# Nanobody binding to a molybdopterin synthase sulfur carrier subunit

The target was the molybdopterin synthase sulfur carrier subunit of a Planctomycetota bacterium. Its binding site combined a largely hydrophobic strand surface with an acidic loop, the edge of a helix and the C-terminal tail.

Target sequence: MTQDKTLKIRVLFFALAHELAGENSIEIEMAAAATAADAEEELKRRYDWLGTTLSSYRIAVDEEFAGGDTPLRDGSEVAIIPPVSGG

Starting nanobody sequence: QVQLVESGGGLVQPRGSLRLSCAASGFISEILFISWYRQAPGKEREMVSTIFSKRRSTNYSDSVKGRFTISRDNAKNTVYLHMNSLKPEDTAVYYCNALSFSDGPWGQGTQVTVSS

In silico complex, binder last:
């Protein structure tokens, strides 16, 4: 088999992000050596509400809160986490 | 849907210890993490600690680091907050909250009172 030069990641949408995306998760391909910031940029291209309607959120990679420089791996799970709603 | 029940609150002396429990039921496999929050009278609710479901990675607010430990017992679907070196300023109602794909529910809270 060929080996891909890309990474396949799974993006998970929680709370308001889930409502806006209309789905639990998607799978996207990223360049090798992609970071969380690269994934965030790609998601902003796909979803016009990210960074606008949903202007405040955190990102977790593989169940750890992540900064933009966090490297991704093939099979990484990237979570979009809006702020907790008051209840 | 997820349901949460807090327990373990009580009255404790300064420098004492207490363990809070957050028992989860329902669609617990969809939970990304569970967090403890607290709210003292007249104050805003504040985050205390978070534990992720699968990797069990943890986060703590600066006010509790080194004193509180969050842990999870998967067999009982229960998250614990182990509170040590308690201070009067830790007095509050403690709530747990679960983040899932849909709404993140809150428990009813459990009162912790540290005598002054």
């Amino acid at each position: 088999m060929t080996q891909d030069k890309t990474l396949k990641i799974r993006v998970l949408f929680f709370a308001l992000a889930h409502e806006l995306a209309g789905e639990n998760s998607i799978e996207i391909e990223m360049a090798a050596a992609a970071t969380a910031a690269d994934a965030e940029e790609e998601l902003k291209r796909r979803y016009d509400w990210l960074g606008t309607t949903l202007s405040s959120y955190r990102i977790a990679v593989d169940e750890e809160f992540a900064g933009g420089d966090t490297p991704l791996r093939d099979g990484s799970e990237v979570a979009i986490i809006p702020p907790v709603s008051g209840g | 849907q997820v349901q949460l029940v807090e327990s373990g609150g009580g009255l404790v002396q300064p420098r004492g210890s207490l363990r809070l429990s957050c028992a989860a039921s329902g669609f617990i496999s969809e939970i990304l993490f569970i967090s403890w929050y607290r709210q003292a009278p007249g104050k805003e609710r504040e985050m205390v600690s978070t534990i992720f479901s699968k990797r069990r990675s943890t986060n703590y607010s600066d006010s509790v680091k080194g004193r509180f430990t969050i842990s999870r017992d998967n067999a009982k679907n229960t998250v614990y907050l182990h509170m040590n070196s308690l201070k009067p300023e830790d007095t509050a109602v403690y709530y747990c909250n679960a983040l899932s794909f849909s709404d993140g529910p809150w428990g009813q809270g459990t009162q912790v009172t540290v005598s002054s």

All structures and effects on binding were computational predictions, not measurements. Numbering ran sequentially along each chain rather than by an antibody scheme. Every mutation was in the binder, and each variant was compared with the parent sequence, the best design up to that point.

In the starting model, binder L32 and F33 in CDR1 and L99 in CDR3 gathered around target I81. CDR2 followed the target's acidic loop, D62 to F65, while binder framework residues Y37 and W106 met target V84.

## CDR2 and CDR3 across the site

With E30N+K54E+L99F+S100N, the parent sequence was predicted to remain by far the better binder. Binder K54 had lain against target E63, and binder L99 against target F14 and I81, but the variant could not be placed reliably. Charge repulsion and crowding were plausible causes, although neither was isolated.

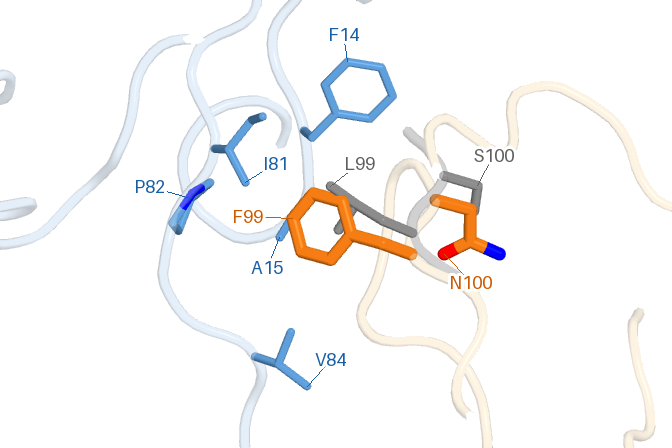
Binder L99F+S100N near target F14, A15 and I81, with old side chains in gray, new ones in orange and target residues in blue. These views use one predicted model apiece and draw its polar contacts as dashes; the text goes by what most predictions agree on, which may be fewer bonds.

The S53P+K54R+L99R variant was predicted to bind far more weakly than the parent sequence. No dependable complex emerged. Arginine at binder position 99 would bring a charge to the hydrophobic target pair F14 and I81, and proline may have distorted CDR2.

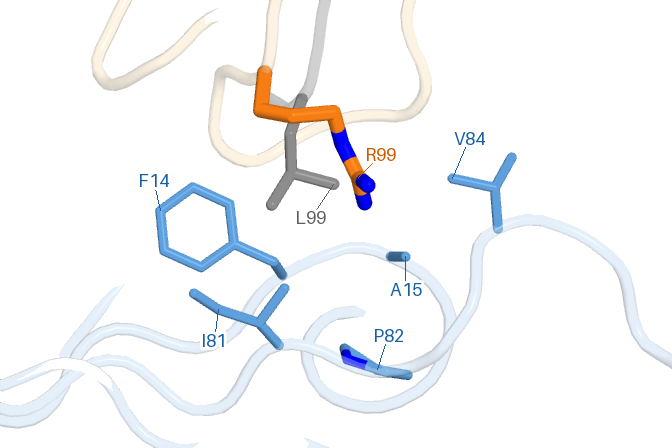
Binder L99R with target F14, A15, I81 and V84.

When S100D was introduced alone, the modelled complex was far weaker. Binder S100 had only grazed target F14 and A15, yet the variant had no well-defined binding mode. A carboxylate may have been costly to shield from water beside this nonpolar patch.

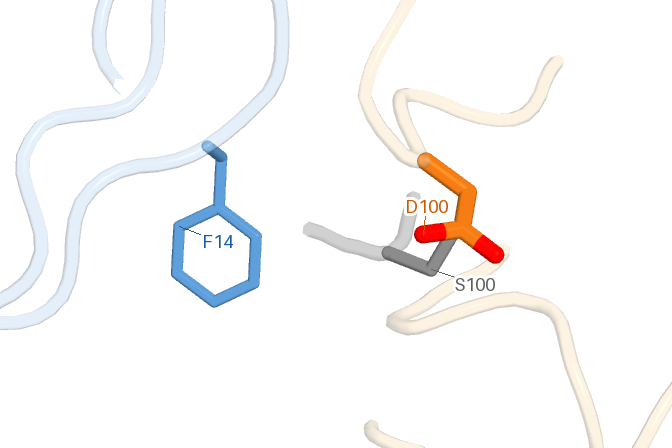
Binder S100D beside target F14.

F52V+N59S+S100G+F101Q left the parent sequence far ahead in predicted binding. Binder F52 had covered target A60, E63, E64 and F65, while binder F101 had contacted target L12, F14, H18 and N24. The variant's position was uncertain, but losing both rings probably removed much buried surface.

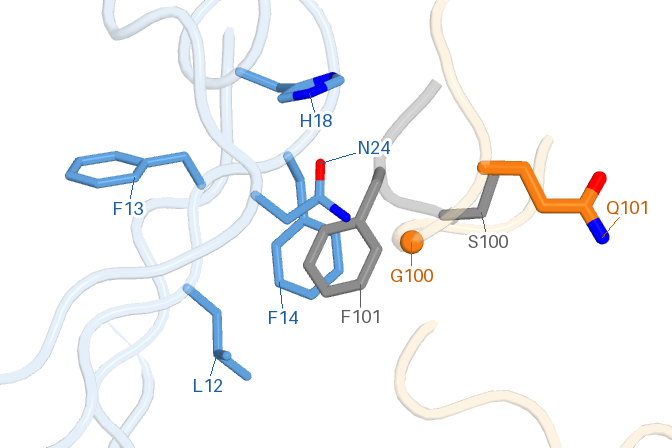
Binder S100G+F101Q with target L12, F14, H18 and N24.

The F33V+F52M+F101V variant was also computed to bind far more weakly. It replaced the same rings along with binder F33, which had rested on target F65 and I81, and gave no trustworthy placement. All the replacements were nonpolar, suggesting that size and shape mattered beyond hydrophobicity.

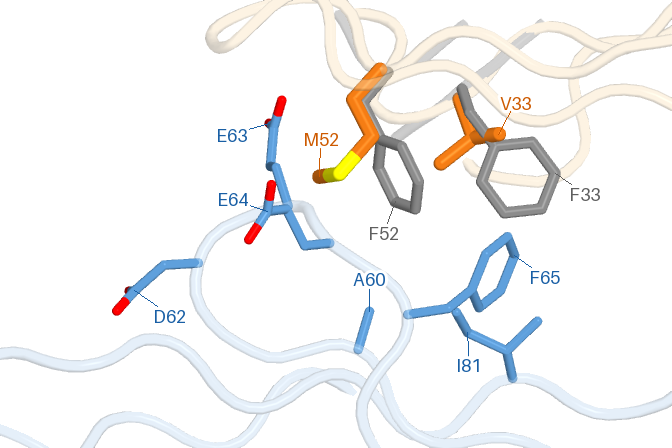
Binder F33V+F52M, laid onto the earlier design's pose, with target A60, E63, F65 and I81.

## CDR2 and the acidic loop

When S53L was introduced, the predicted complex was tighter, and this variant became the parent sequence. Leucine, like serine before it, made only marginal contact with target E63, so its own contacts did not explain the gain.

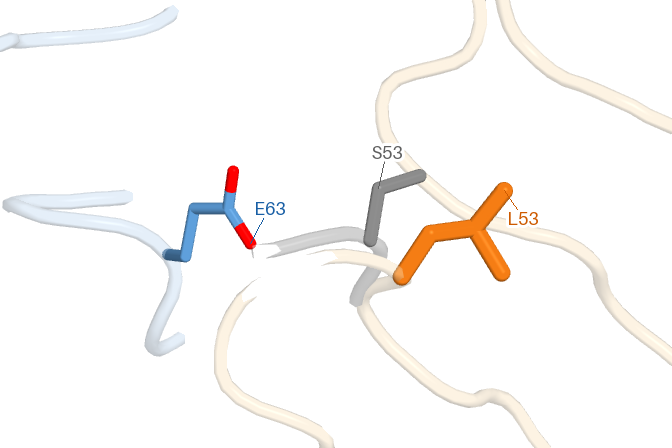
Binder S53L near target E63.

With K54R+S100T+D103G, the parent sequence was outperformed in predicted binding, and all three mutations were carried forward. Binder R54 kept the backbone hydrogen bond and packing with target E63 and added a salt bridge to it. Binder T100 lacked the backbone hydrogen bond that S100 had made with target A15 in the parent sequence, and position 103 stayed peripheral. Arginine's broad guanidinium group pairs well with carboxylates and may have supplied the gain, but it was not tested alone.

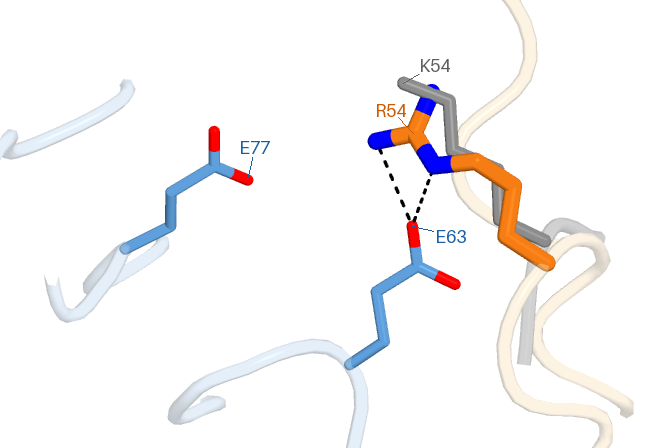
Binder K54R with target E63 and E77.

The F52Y+R54G+L99A variant was predicted to bind far more weakly than this new parent sequence. Its orientation on the target was unresolved. Glycine could not form the salt bridge to target E63, alanine offered less surface to target F14 and I81, and tyrosine added a hydroxyl to a well-packed ring, so each could have contributed.

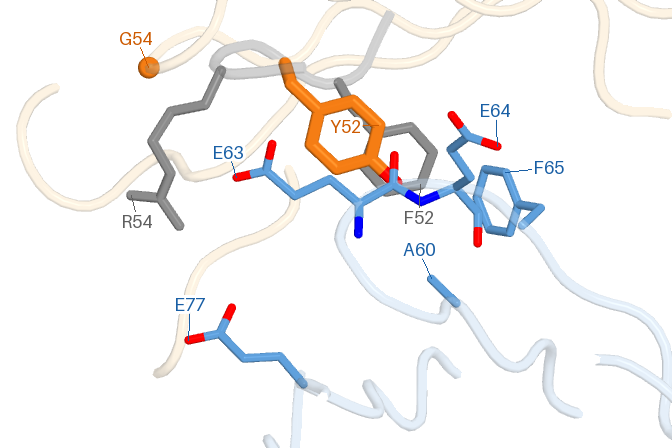
Binder F52Y+R54G with target A60, E63, F65 and E77.

When F52T+S57I+N59L was introduced, the computed complex was far weaker, and its geometry was unreliable. Binder S57 had hydrogen-bonded to the backbone of target E63, which an isoleucine side chain cannot do. Binder F52 and N59 had both leaned on target F65, and threonine was probably too small to replace the ring.

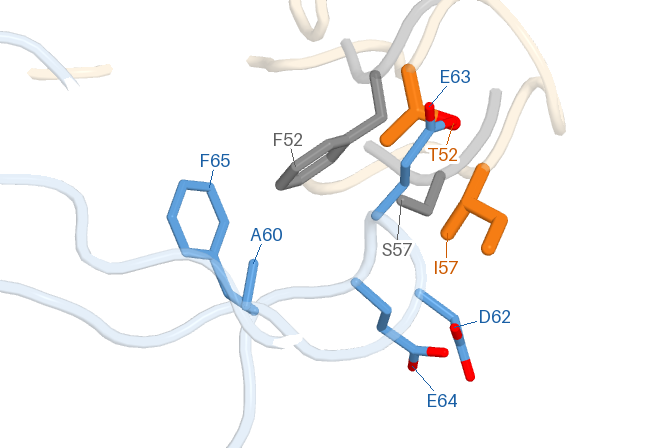
Binder F52T+S57I with target A60 and loop residues D62 to F65.

With L32F+R54E+S57D, the parent sequence was expected to remain much the stronger binder. All three original residues had contacted target E63, and the variant found no convincing arrangement. The added carboxylates were probably repelled by the acidic loop, while the larger ring may have fitted poorly against target F14 and I81.

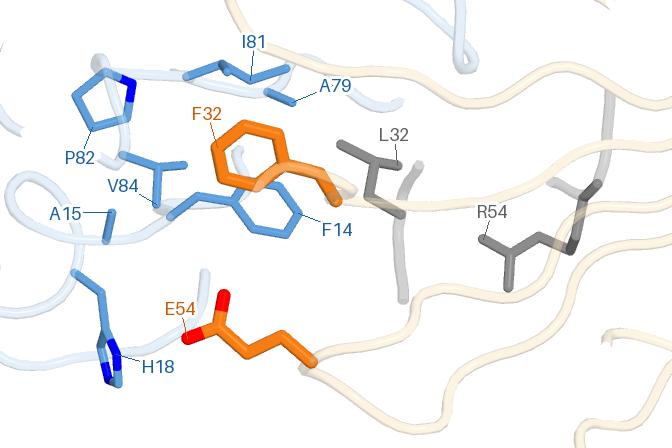
Binder L32F+R54E with target F14, A15, H18 and I81.

## Aromatic contacts around target F14 and F65

The R55G+T100L+F101P variant was predicted to bind about as strongly as the parent sequence and was not retained. Binder G55 kept a backbone hydrogen bond to target E63 but lost arginine's hydrogen bond to target D62 and salt bridge with target E64. Binder positions 32 and 55 also ceased to pack against target E63.

In CDR3, binder L100 stayed peripheral. Binder P101 gave up target L12 and N24, but held target F14, A15 and H18 and gained a backbone hydrogen bond to the last. Neither binder R55 nor F101 therefore appeared essential, although gains and losses may have cancelled.

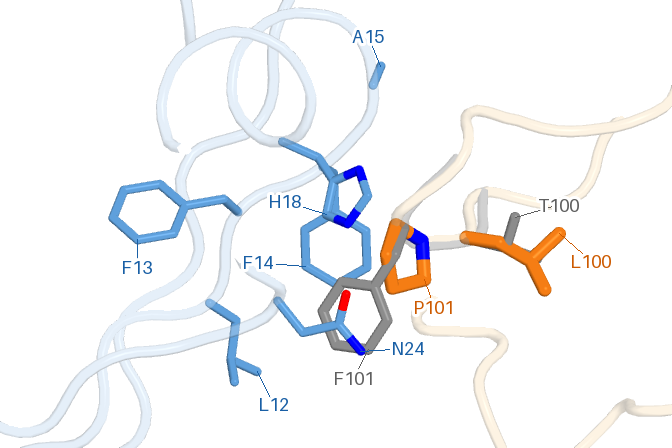
Binder T100L+F101P with target L12, F14, A15 and H18.

When S57F was introduced, the modelled complex was weaker. Phenylalanine gained packing against target E64 and F65 but lost serine's hydrogen bond to the backbone of target E63. A small, well-placed polar group appeared more valuable here than extra nonpolar surface.

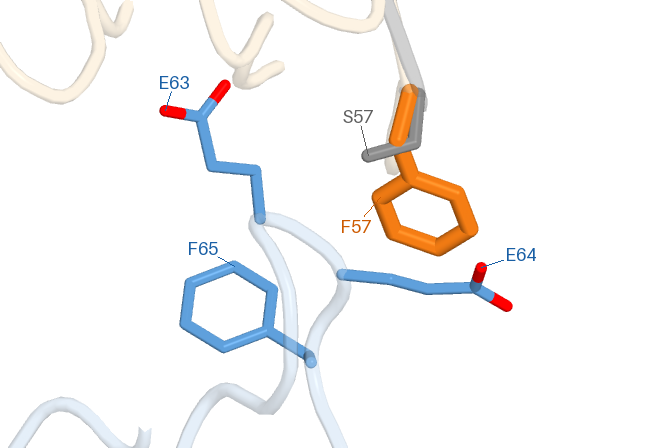
Binder S57F with target E63, E64 and F65.

F33L+F52Y+S102T left the parent sequence the better predicted binder by a wide margin. Binder L33 scarcely reached target F65 and I81, binder Y52 lost contact with target E64, and binder T102 remained at the rim. The unchanged binder R54 also lost its backbone hydrogen bond to target E63, suggesting that even conservative mutations could unseat CDR2.

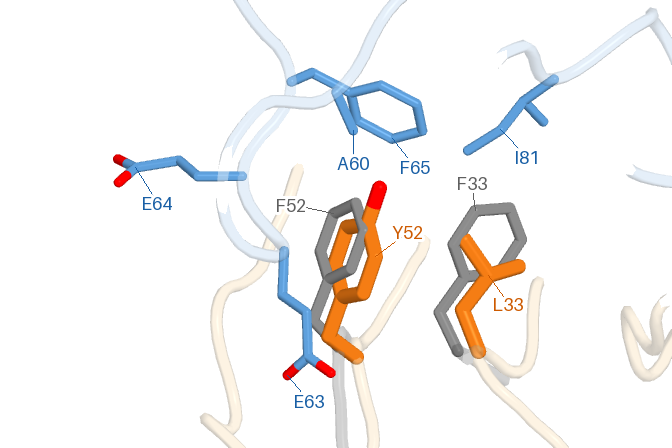
Binder F33L+F52Y with target A60, E63, E64, F65 and I81.

The F52L+S57D+G103A variant was computed to bind far more weakly, and no credible complex was obtained. Leucine lacked the flat ring that had covered the target loop, and aspartate would put negative charge beside target E63. Both seemed likelier causes than the mutation of binder G103, which had only brushed target A15.

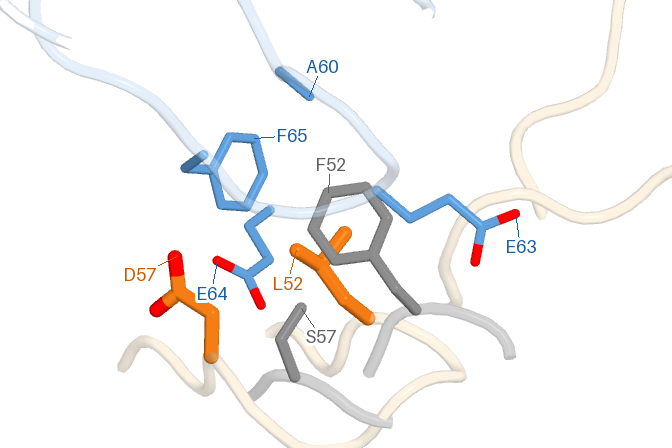
Binder F52L+S57D with target A60, E63, E64 and F65.

## The binder loops and the target's C-terminal tail

When R55K+R56G+F101M+G104S was introduced, the predicted complex was tighter, and the variant became the parent sequence. Binder M101 preserved phenylalanine's contacts and added a backbone hydrogen bond to target H18. Binder K55 kept the hydrogen bonds to target D62 and E63 without the salt bridge to target E64. Binder position 56 still made no persistent contact, while S104 came lightly against target S85.

Elsewhere, binder T100 and W106 gained hydrogen bonds to the backbones of target A15 and S85, respectively. A flexible methionine may have let CDR3 settle more closely, but no single mutation could be credited.

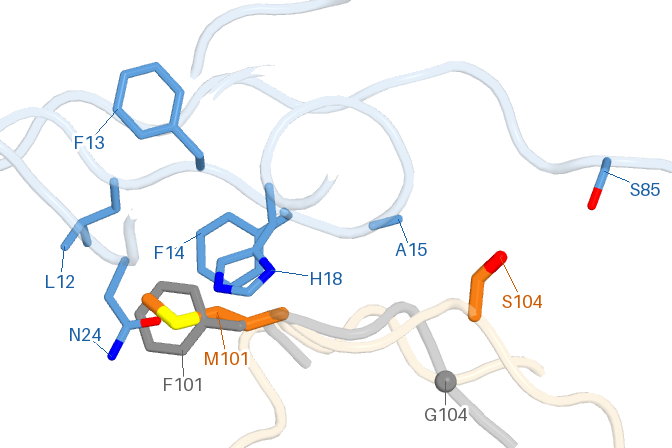
Binder F101M+G104S with target L12, F14, A15, H18 and S85.

With R54I+N59S+S104V, the parent sequence was predicted to remain the better binder. Binder I54 kept the backbone hydrogen bond and packing but lost the salt bridges that arginine by then made with target E63 and E77. Binder S59 largely withdrew from target F65, and binder W106 lost its bond to target S85. New packing between binder V104 and target V84 apparently did not compensate.

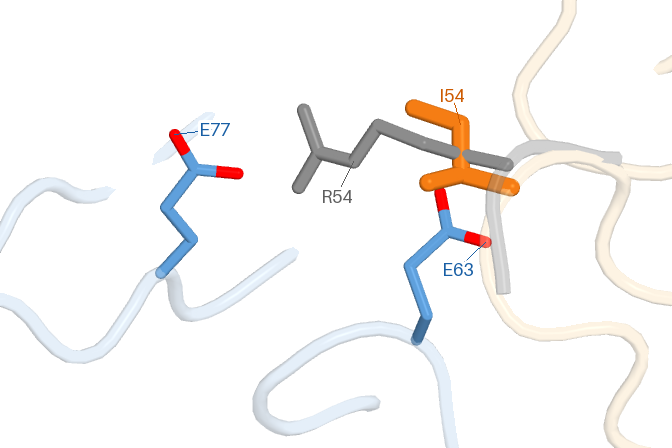
Binder R54I with target E63 and E77.

The L32W+F33Y+F52A+S104G variant was predicted to bind far more weakly. Binder A52 retained only a glancing contact with target E63, binder Y33 lost target F65, and binder W32 exchanged target E63 and I81 for L12. Binder R54, T100 and M101 each lost a backbone hydrogen bond, while binder R45 newly met target G86. This pattern suggested that the interface had shifted as its central packing changed.

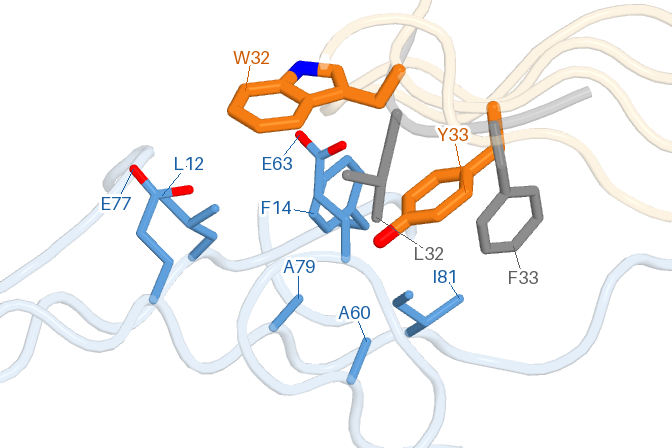
Binder L32W+F33Y with target L12, F14, E63 and I81.

## The complete interface

The best design carried S53L+K54R+R55K+R56G+S100T+F101M+D103G+G104S. It was predicted to bind far better than the starting nanobody, and its interface was modelled with confidence.

Final nanobody sequence: QVQLVESGGGLVQPRGSLRLSCAASGFISEILFISWYRQAPGKEREMVSTIFLRKGSTNYSDSVKGRFTISRDNAKNTVYLHMNSLKPEDTAVYYCNALTMSGSPWGQGTQVTVSS

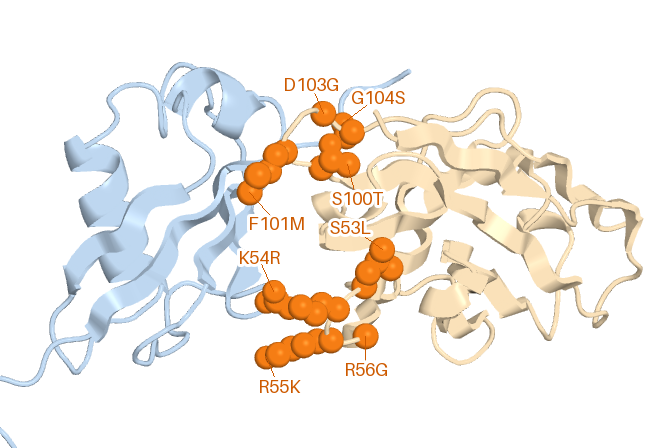
The final complex, with the target in pale blue, the binder in pale orange and side chains that differ from the start as orange spheres.

The predictions favored a closely fitted hydrophobic center, with binder L32, F33, F52 and L99 covering target F14, A60, F65 and I81. Every variant that altered these leucines or phenylalanines fared far worse, although none of them was mutated alone. Binder Y37, N97 and W106 extended the interface to target V84.

Along the acidic loop, the predictions favored arginine at binder position 54 for target E63 and E77, serine at 57 for the target backbone, and asparagine at 59 against target F65. Leucine was preferred to serine at binder position 53, for unclear reasons. Binder positions 55 and 101 tolerated different side chains where their backbone hydrogen bonds survived, with lysine and methionine in the best design.

The clearest things to avoid, each shown by a single mutation, were aspartate at binder position 100 and a bulky ring at 57. Combined mutations also argued against acidic residues at binder positions 54 and 57. Overall, the predictions favored a binder that preserved the hydrophobic center, offered positive charge to the target's glutamates, and maintained backbone hydrogen bonds with target A15 and E63.